How does a small protein grip a site that is part exposed strand edge and part helix? The strand offers backbone groups for hydrogen bonding, while the surface beside it mixes greasy and polar side chains, all competing with water for a partner. The site belongs to an acyl-CoA thioesterase from an Armatimonadota bacterium.

Here is the target: MSASYPLQTAIRVRTYELDSFGHVNNAEYLHYLEEARSEFLLQMGLSFHDFAAHHVQLVIVEASLRFVSPARYGDEIVIRGRCRDVRPASAWIDYVLTDRATGRVVATAETKGAFIDAATSKPCRAPEPFRTAFGAYTGAESG

And here is our starting design, a 65-residue minibinder: MTKYDKKFYKKAEEAINKAAKEHGFNFEEREMEITIKAVPDDDDDDDGLDFDFDIKVKVFKKKKS

Folding the sequences together gives this model.
Amino acid sequence: MSASYPLQTAIRVRTYELDSFGHVNNAEYLHYLEEARSEFLLQMGLSFHDFAAHHVQLVIVEASLRFVSPARYGDEIVIRGRCRDVRPASAWIDYVLTDRATGRVVATAETKGAFIDAATSKPCRAPEPFRTAFGAYTGAESG
Amino acid sequence: MTKYDKKFYKKAEEAINKAAKEHGFNFEEREMEITIKAVPDDDDDDDGLDFDFDIKVKVFKKKKS
Repeated sequence: MSASYPLQTAIRVRTYELDSFGHVNNAEYLHYLEEARSEFLLQMGLSFHDFAAHHVQLVIVEASLRFVSPARYGDEIVIRGRCRDVRPASAWIDYVLTDRATGRVVATAETKGAFIDAATSKPCRAPEPFRTAFGAYTGAESG
Repeated sequence: MTKYDKKFYKKAEEAINKAAKEHGFNFEEREMEITIKAVPDDDDDDDGLDFDFDIKVKVFKKKKS
């Protein structure tokens, strides 16, 4: 049974600095997660306009990554995601990164995002559209 | 992206690169796991940071497959 990861995007390994073994440097996966997260928000129906209109920002306060197997120049990395533990002011995203050609797990990750007021930088509650959107993408079967 | 996010990712990148160098990391024989949490900064603001990070890194021997 496949994991319920309703969010998906893909990134092709291109011009990034490679390590001495010809593999994507582990730190470059942080950038892949950043790109994926931006795309996931759009898929959830949230744009930069929504953040501006509600005067909020979403900042990463916790993260973990496990680097399992290499990716090389020219590989395409499929990044699947889901929201988890959606709270009034925070939510987690879980990520699984696989090589499209082989299905091999390249990396796994999770990030915890917290909402802050854009003007004051103080913690604040997620506006309803955000919390509702995150709740729709947890991967739980709808009933 | 916020300045907070950019700082968080910059610190994470530094920790990943440091651990890879310290352990002689390569994917042929190793996997790496990193955990990062933002924590209150105990120092004053003379270094320009309002927060610090609790960072843990594990490097594993890769399973044969």

The binder lays its first strand along the target's strand, from Val61 to Phe67, and rests its helix alongside. The structures and outcomes that follow come from a structural model: plausible predictions, with no measurement behind them. Every edit is to the binder, and each variant is compared with the working design, the best one so far.

## I16V/M32Q

We begin with I16V in the helix and M32Q in the first strand, and predicted affinity falls. Valine, one carbon shorter, no longer reaches the target's Leu30. Glutamine keeps the backbone hydrogen bond to the target's Phe67 but gives up methionine's packing against it. Either loss of nonpolar contact could be responsible.

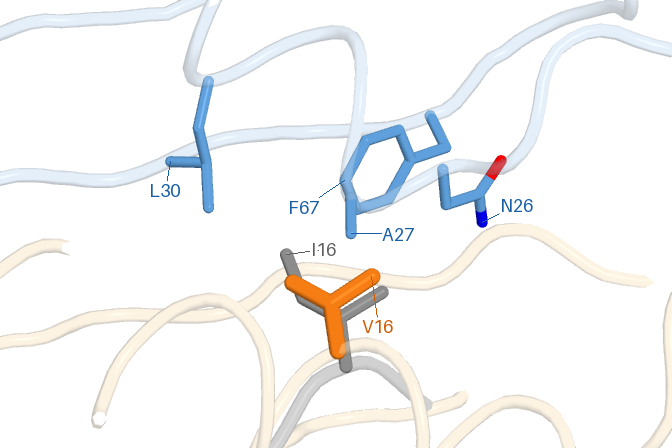
I16V beside target Asn26, Ala27, Leu30 and Phe67, with the old side chain gray, the new one orange and target residues blue. Here and below, any dashes link polar atoms that lie close in one sampled model; the text counts only contacts that most of the models share.

## Y4R/M32Q

Pairing M32Q with the helix edit Y4R also gives a predicted loss. Tyrosine lies against the target's Val59 and Val61; arginine leaves both and hydrogen-bonds to the backbone of target Ser121. Glutamine again drops the packing on Phe67. The new polar bond apparently cannot repay the lost hydrophobic contact.

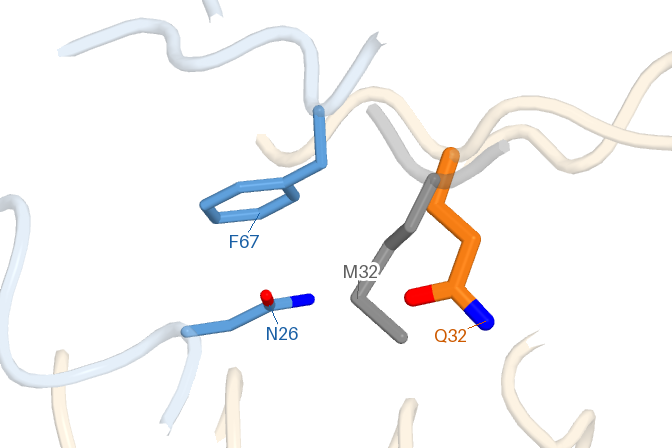
M32Q near target Asn26 and Phe67.

## Y4E/I16Y

Two helix edits, Y4E/I16Y, underperform badly in silico. Glutamate touches the target's Val59 but misses Val61, putting a charge beside a greasy surface. The new tyrosine hydrogen-bonds to target Asn26, yet loses Leu30. Both positions plausibly trade away useful packing.

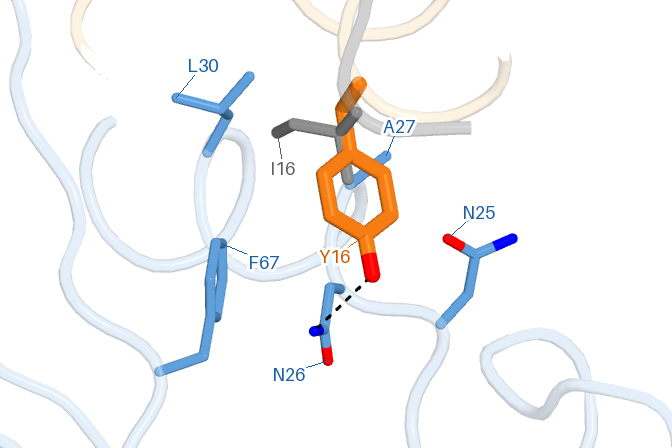
I16Y with target Asn26, Ala27, Leu30 and Phe67.

## Y4S/I34Y

With Y4S in the helix and I34Y in the strand, predicted affinity falls sharply. Little serine keeps only the target's Val59. Tyrosine retains the backbone bond to target Leu65 but stops packing against it, and the binder's Ile16 and Met32 both lose target Phe67. Perhaps the ring crowds its neighbors.

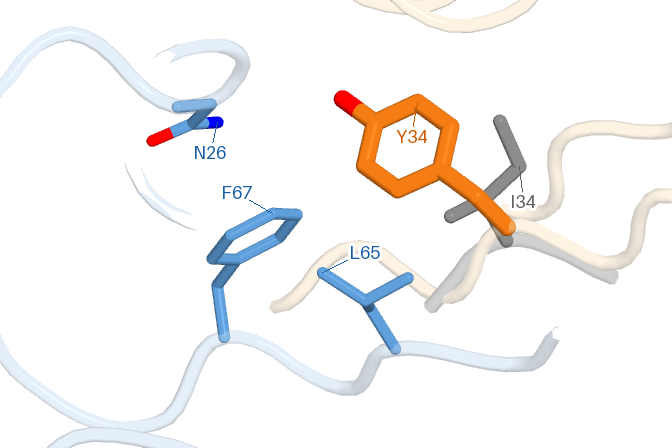
I34Y near target Asn26, Leu65 and Phe67.

## T2H/N17S

T2H, in the opening loop, and N17S, in the helix, leave predicted affinity about level. Threonine simply rests on the target's Gln57; histidine hydrogen-bonds to Gln57 and Ser121 and reaches Val59 and Ile116. Serine, like asparagine, only grazes target Ala27. The extra contacts bring no evident benefit, so we keep the starting design.

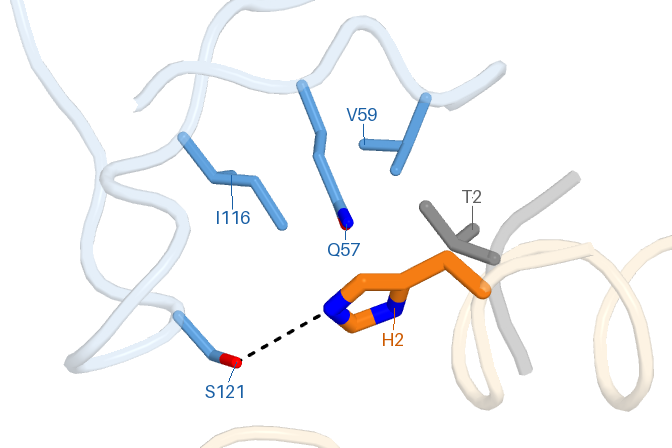
T2H among target Gln57, Val59, Ile116 and Ser121.

## F8V/E31D

The helix edit F8V with the strand edit E31D is computed to be roughly neutral. Valine abandons phenylalanine's contacts with the target's Ile60 and Ala63. Aspartate preserves the salt bridge to target Arg66 but lets go of Val68. The contacts do not explain why these losses cost so little.

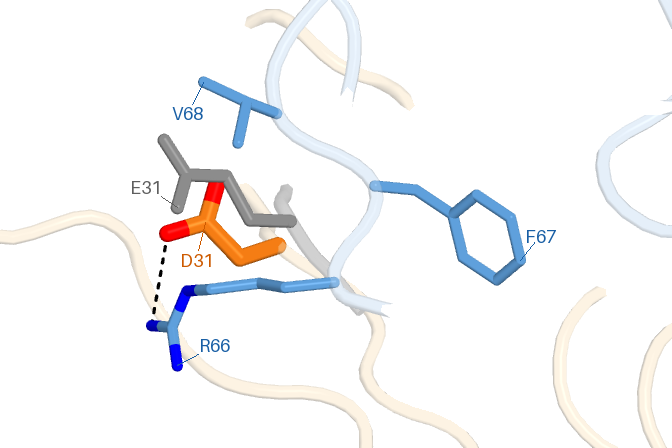
E31D beside target Arg66, Phe67 and Val68.

## E13I/A38V

Next come E13I in the helix and A38V in the strand, with no appreciable predicted change. Isoleucine touches the target's Ala27, just as glutamate does. Valine repeats alanine's backbone bond and packing with target Val61. Both side chains are greasier, but neither finds a new partner.

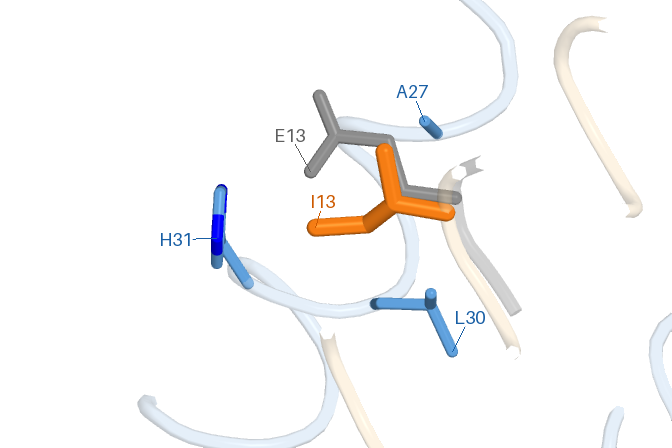
E13I facing target Ala27, Leu30 and His31.

## I16W/N17L

The adjacent helix edits I16W/N17L are computed to be unfavorable. Tryptophan keeps all of isoleucine's partners and adds the target's Tyr29 and Leu65, while residue 17 goes from brushing target Ala27 to brushing Asn25. Contacts alone do not account for this; the indole may be too bulky to sit comfortably.

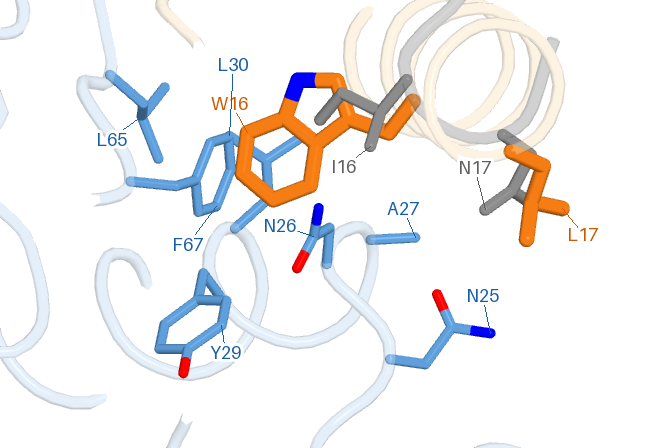
I16W/N17L near target Asn25, Asn26, Ala27, Tyr29, Leu30, Leu65 and Phe67.

## E13M/I34V

With E13M in the helix and I34V in the strand, predicted affinity rises. Methionine extends beyond the target's Ala27 to Leu30 and His31, which neither glutamate nor isoleucine reaches. Valine keeps the backbone bond to target Leu65 but sheds the packing on Leu65 and Phe67. Elsewhere, binder Phe60 meets target Arg66. Methionine's flexible reach is an attractive explanation, though we cannot separate the edits. Both enter the working design.

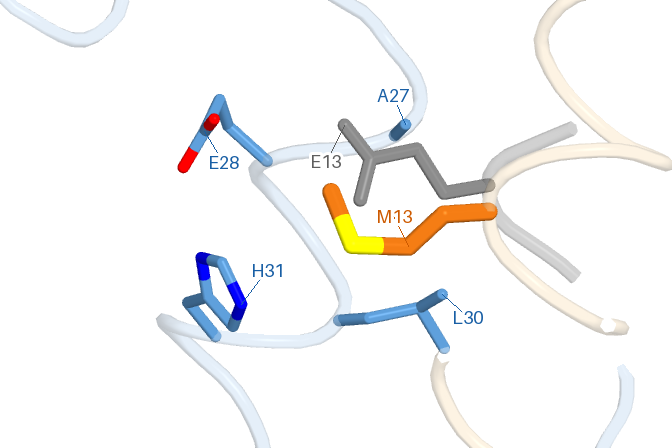
E13M against target Ala27, Leu30 and His31.

## T2Y/I36Q

T2Y in the opening loop and I36Q in the strand bring a large predicted loss. Tyrosine loses threonine's contact with the target's Gln57. Glutamine keeps the backbone bond to target Ala63, but the binder's Phe8, Ala12 and Ile16 all come away from target Leu30. A polar group on the strand may disturb how the helix sits.

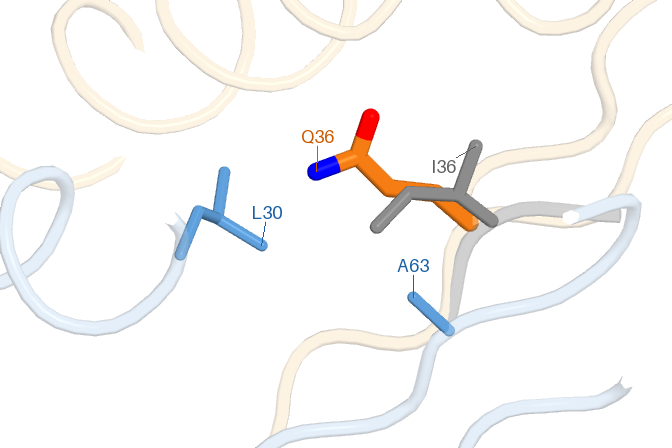
I36Q near target Leu30 and Ala63.

## F60L/K62R

F60L in the second strand, with K62R in the following loop, underperforms in silico. Leucine loses the ring's contact with the target's Arg66, as does the binder's Glu33. Arginine keeps lysine's hydrogen bond to the backbone of target Val68. An aromatic face suits an arginine partner, so its removal may contribute.

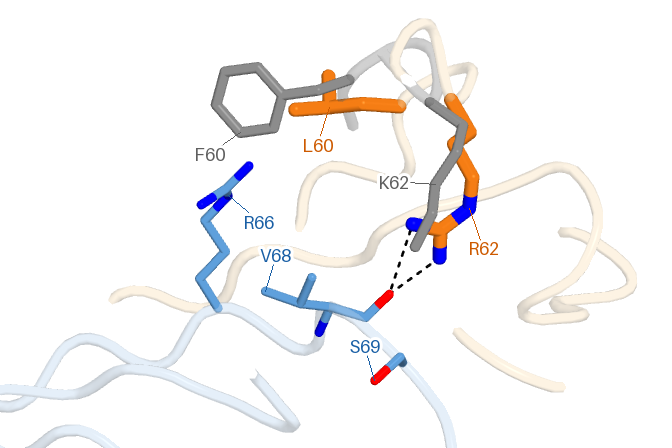
F60L/K62R beside target Arg66, Val68 and Ser69.

## I16Q/V34I

Predicted affinity falls steeply with I16Q in the helix and V34I in the strand. Glutamine holds only the target's Asn26, leaving Ala27, Leu30 and Phe67. The restored isoleucine at 34 regains target Phe67. Since the starting design accommodates that isoleucine, the likelier problem is an amide on a hydrophobic patch.

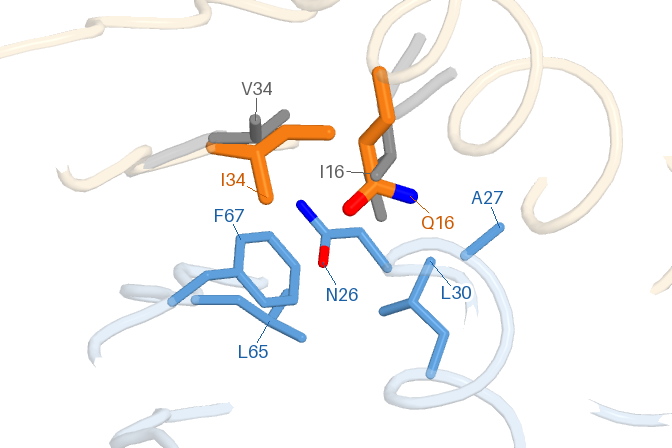
I16Q/V34I with target Asn26, Ala27, Leu30, Leu65 and Phe67.

## E33Q/K62R

The strand edit E33Q, joined to the loop edit K62R, is computed to be unfavorable. Glutamine still lies against the target's Arg66 and adds a hydrogen bond to Ser64, but lacks glutamate's complementary charge. This time arginine at 62 loses the bond to target Val68. Either change could matter.

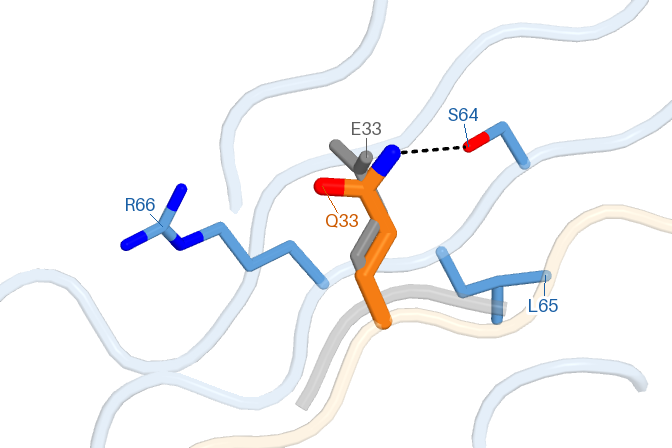
E33Q beside target Ser64, Leu65 and Arg66.

## F8N/A12L

In the helix, F8N/A12L produces a large predicted loss. Asparagine gives up the target's Leu30, Ile60 and Ala63, and leucine, despite its size, scarcely reaches the Leu30 that alanine contacts. Valine at 8 is tolerated in an earlier variant, so polarity there, or crowding at 12, seems likelier than the missing ring alone.

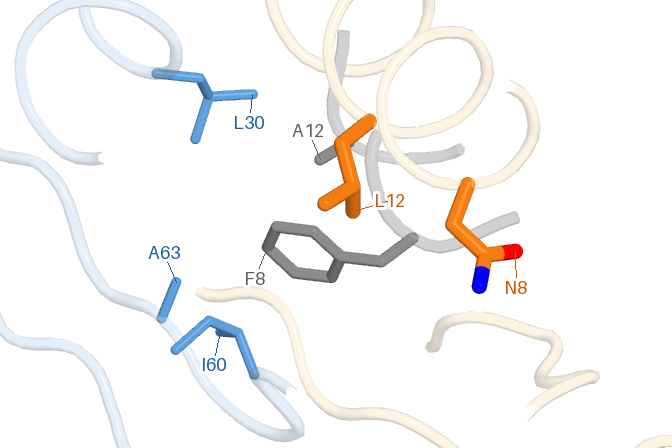
F8N/A12L near target Leu30, Ile60 and Ala63.

## A20V/F27Y

A20V in the helix and F27Y in the loop after it outperform the working design in silico. Valine rests against the target's Asn26, which alanine only skims. Tyrosine retains phenylalanine's contacts with target Phe67, Val68, Ser69 and Pro70 and adds a hydrogen bond to Asn26. Modest additions that preserve the ring's packing plausibly explain the gain, and both edits carry forward.

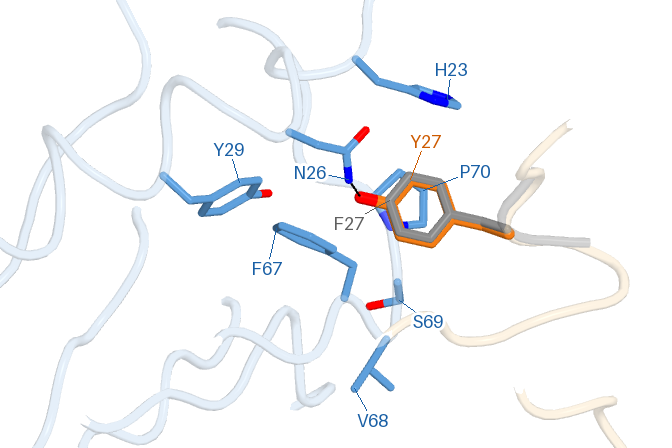
F27Y with target Asn26, Phe67, Val68, Ser69 and Pro70.

## T2S/L49F

Two loop edits, T2S/L49F, make little difference to predicted affinity. Serine loosens threonine's contact with the target's Gln57 and Val59. Phenylalanine reaches target Ile116 and Ser121, where leucine has no lasting partner. These peripheral changes may cancel or simply matter little, and the working design stands.

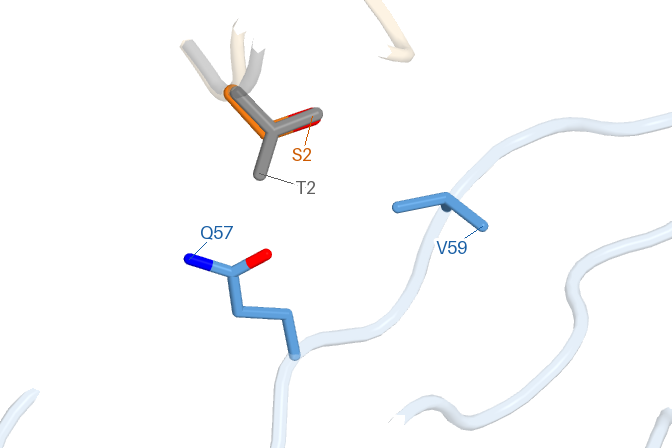
T2S near target Gln57 and Val59.

## What the target wants

The best design carries E13M/A20V/F27Y/I34V. It far outperforms the start in silico, and its interface is modeled with confidence.

Its sequence is: MTKYDKKFYKKAMEAINKAVKEHGFNYEEREMEVTIKAVPDDDDDDDGLDFDFDIKVKVFKKKKS

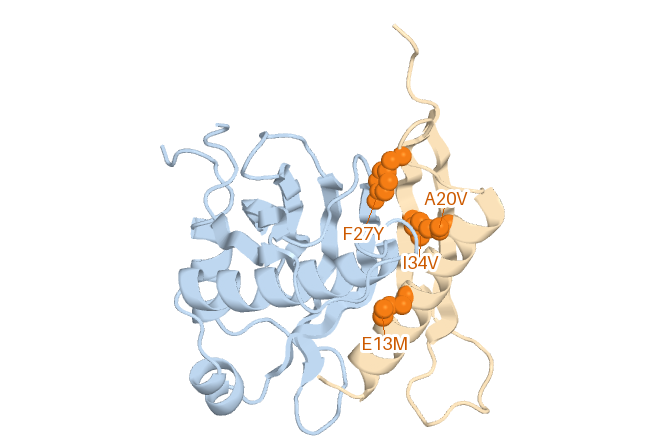
The final complex, with the target pale blue, the binder pale orange and side chains that differ from the start as orange spheres.

Because the edits come in pairs, individual preferences remain inferences. The predictions favor a strand that pairs binder positions 32, 34, 36 and 38 with the backbone of target Phe67, Leu65, Ala63 and Val61. They favor nonpolar side chains there: methionine at 32, valine at 34, isoleucine at 36, and alanine or valine at 38.

On the binder's helix, they favor tyrosine at 4 over the target's Val59 and Val61, a hydrophobe at 8, and Ala12, Met13 and Ile16 gathered around target Leu30. The binder's Val20 and Tyr27 engage target Asn26, while its Glu31, Glu33 and Phe60 surround target Arg66 and its Lys62 bonds to the backbone of target Val68.

The predictions argue against polar replacements at binder positions 4, 8, 16, 32 and 36, and against large rings at 16 and 34. Extra contacts at the rim earn little; what the model favors is snug nonpolar packing, with hydrogen bonds added where that packing survives.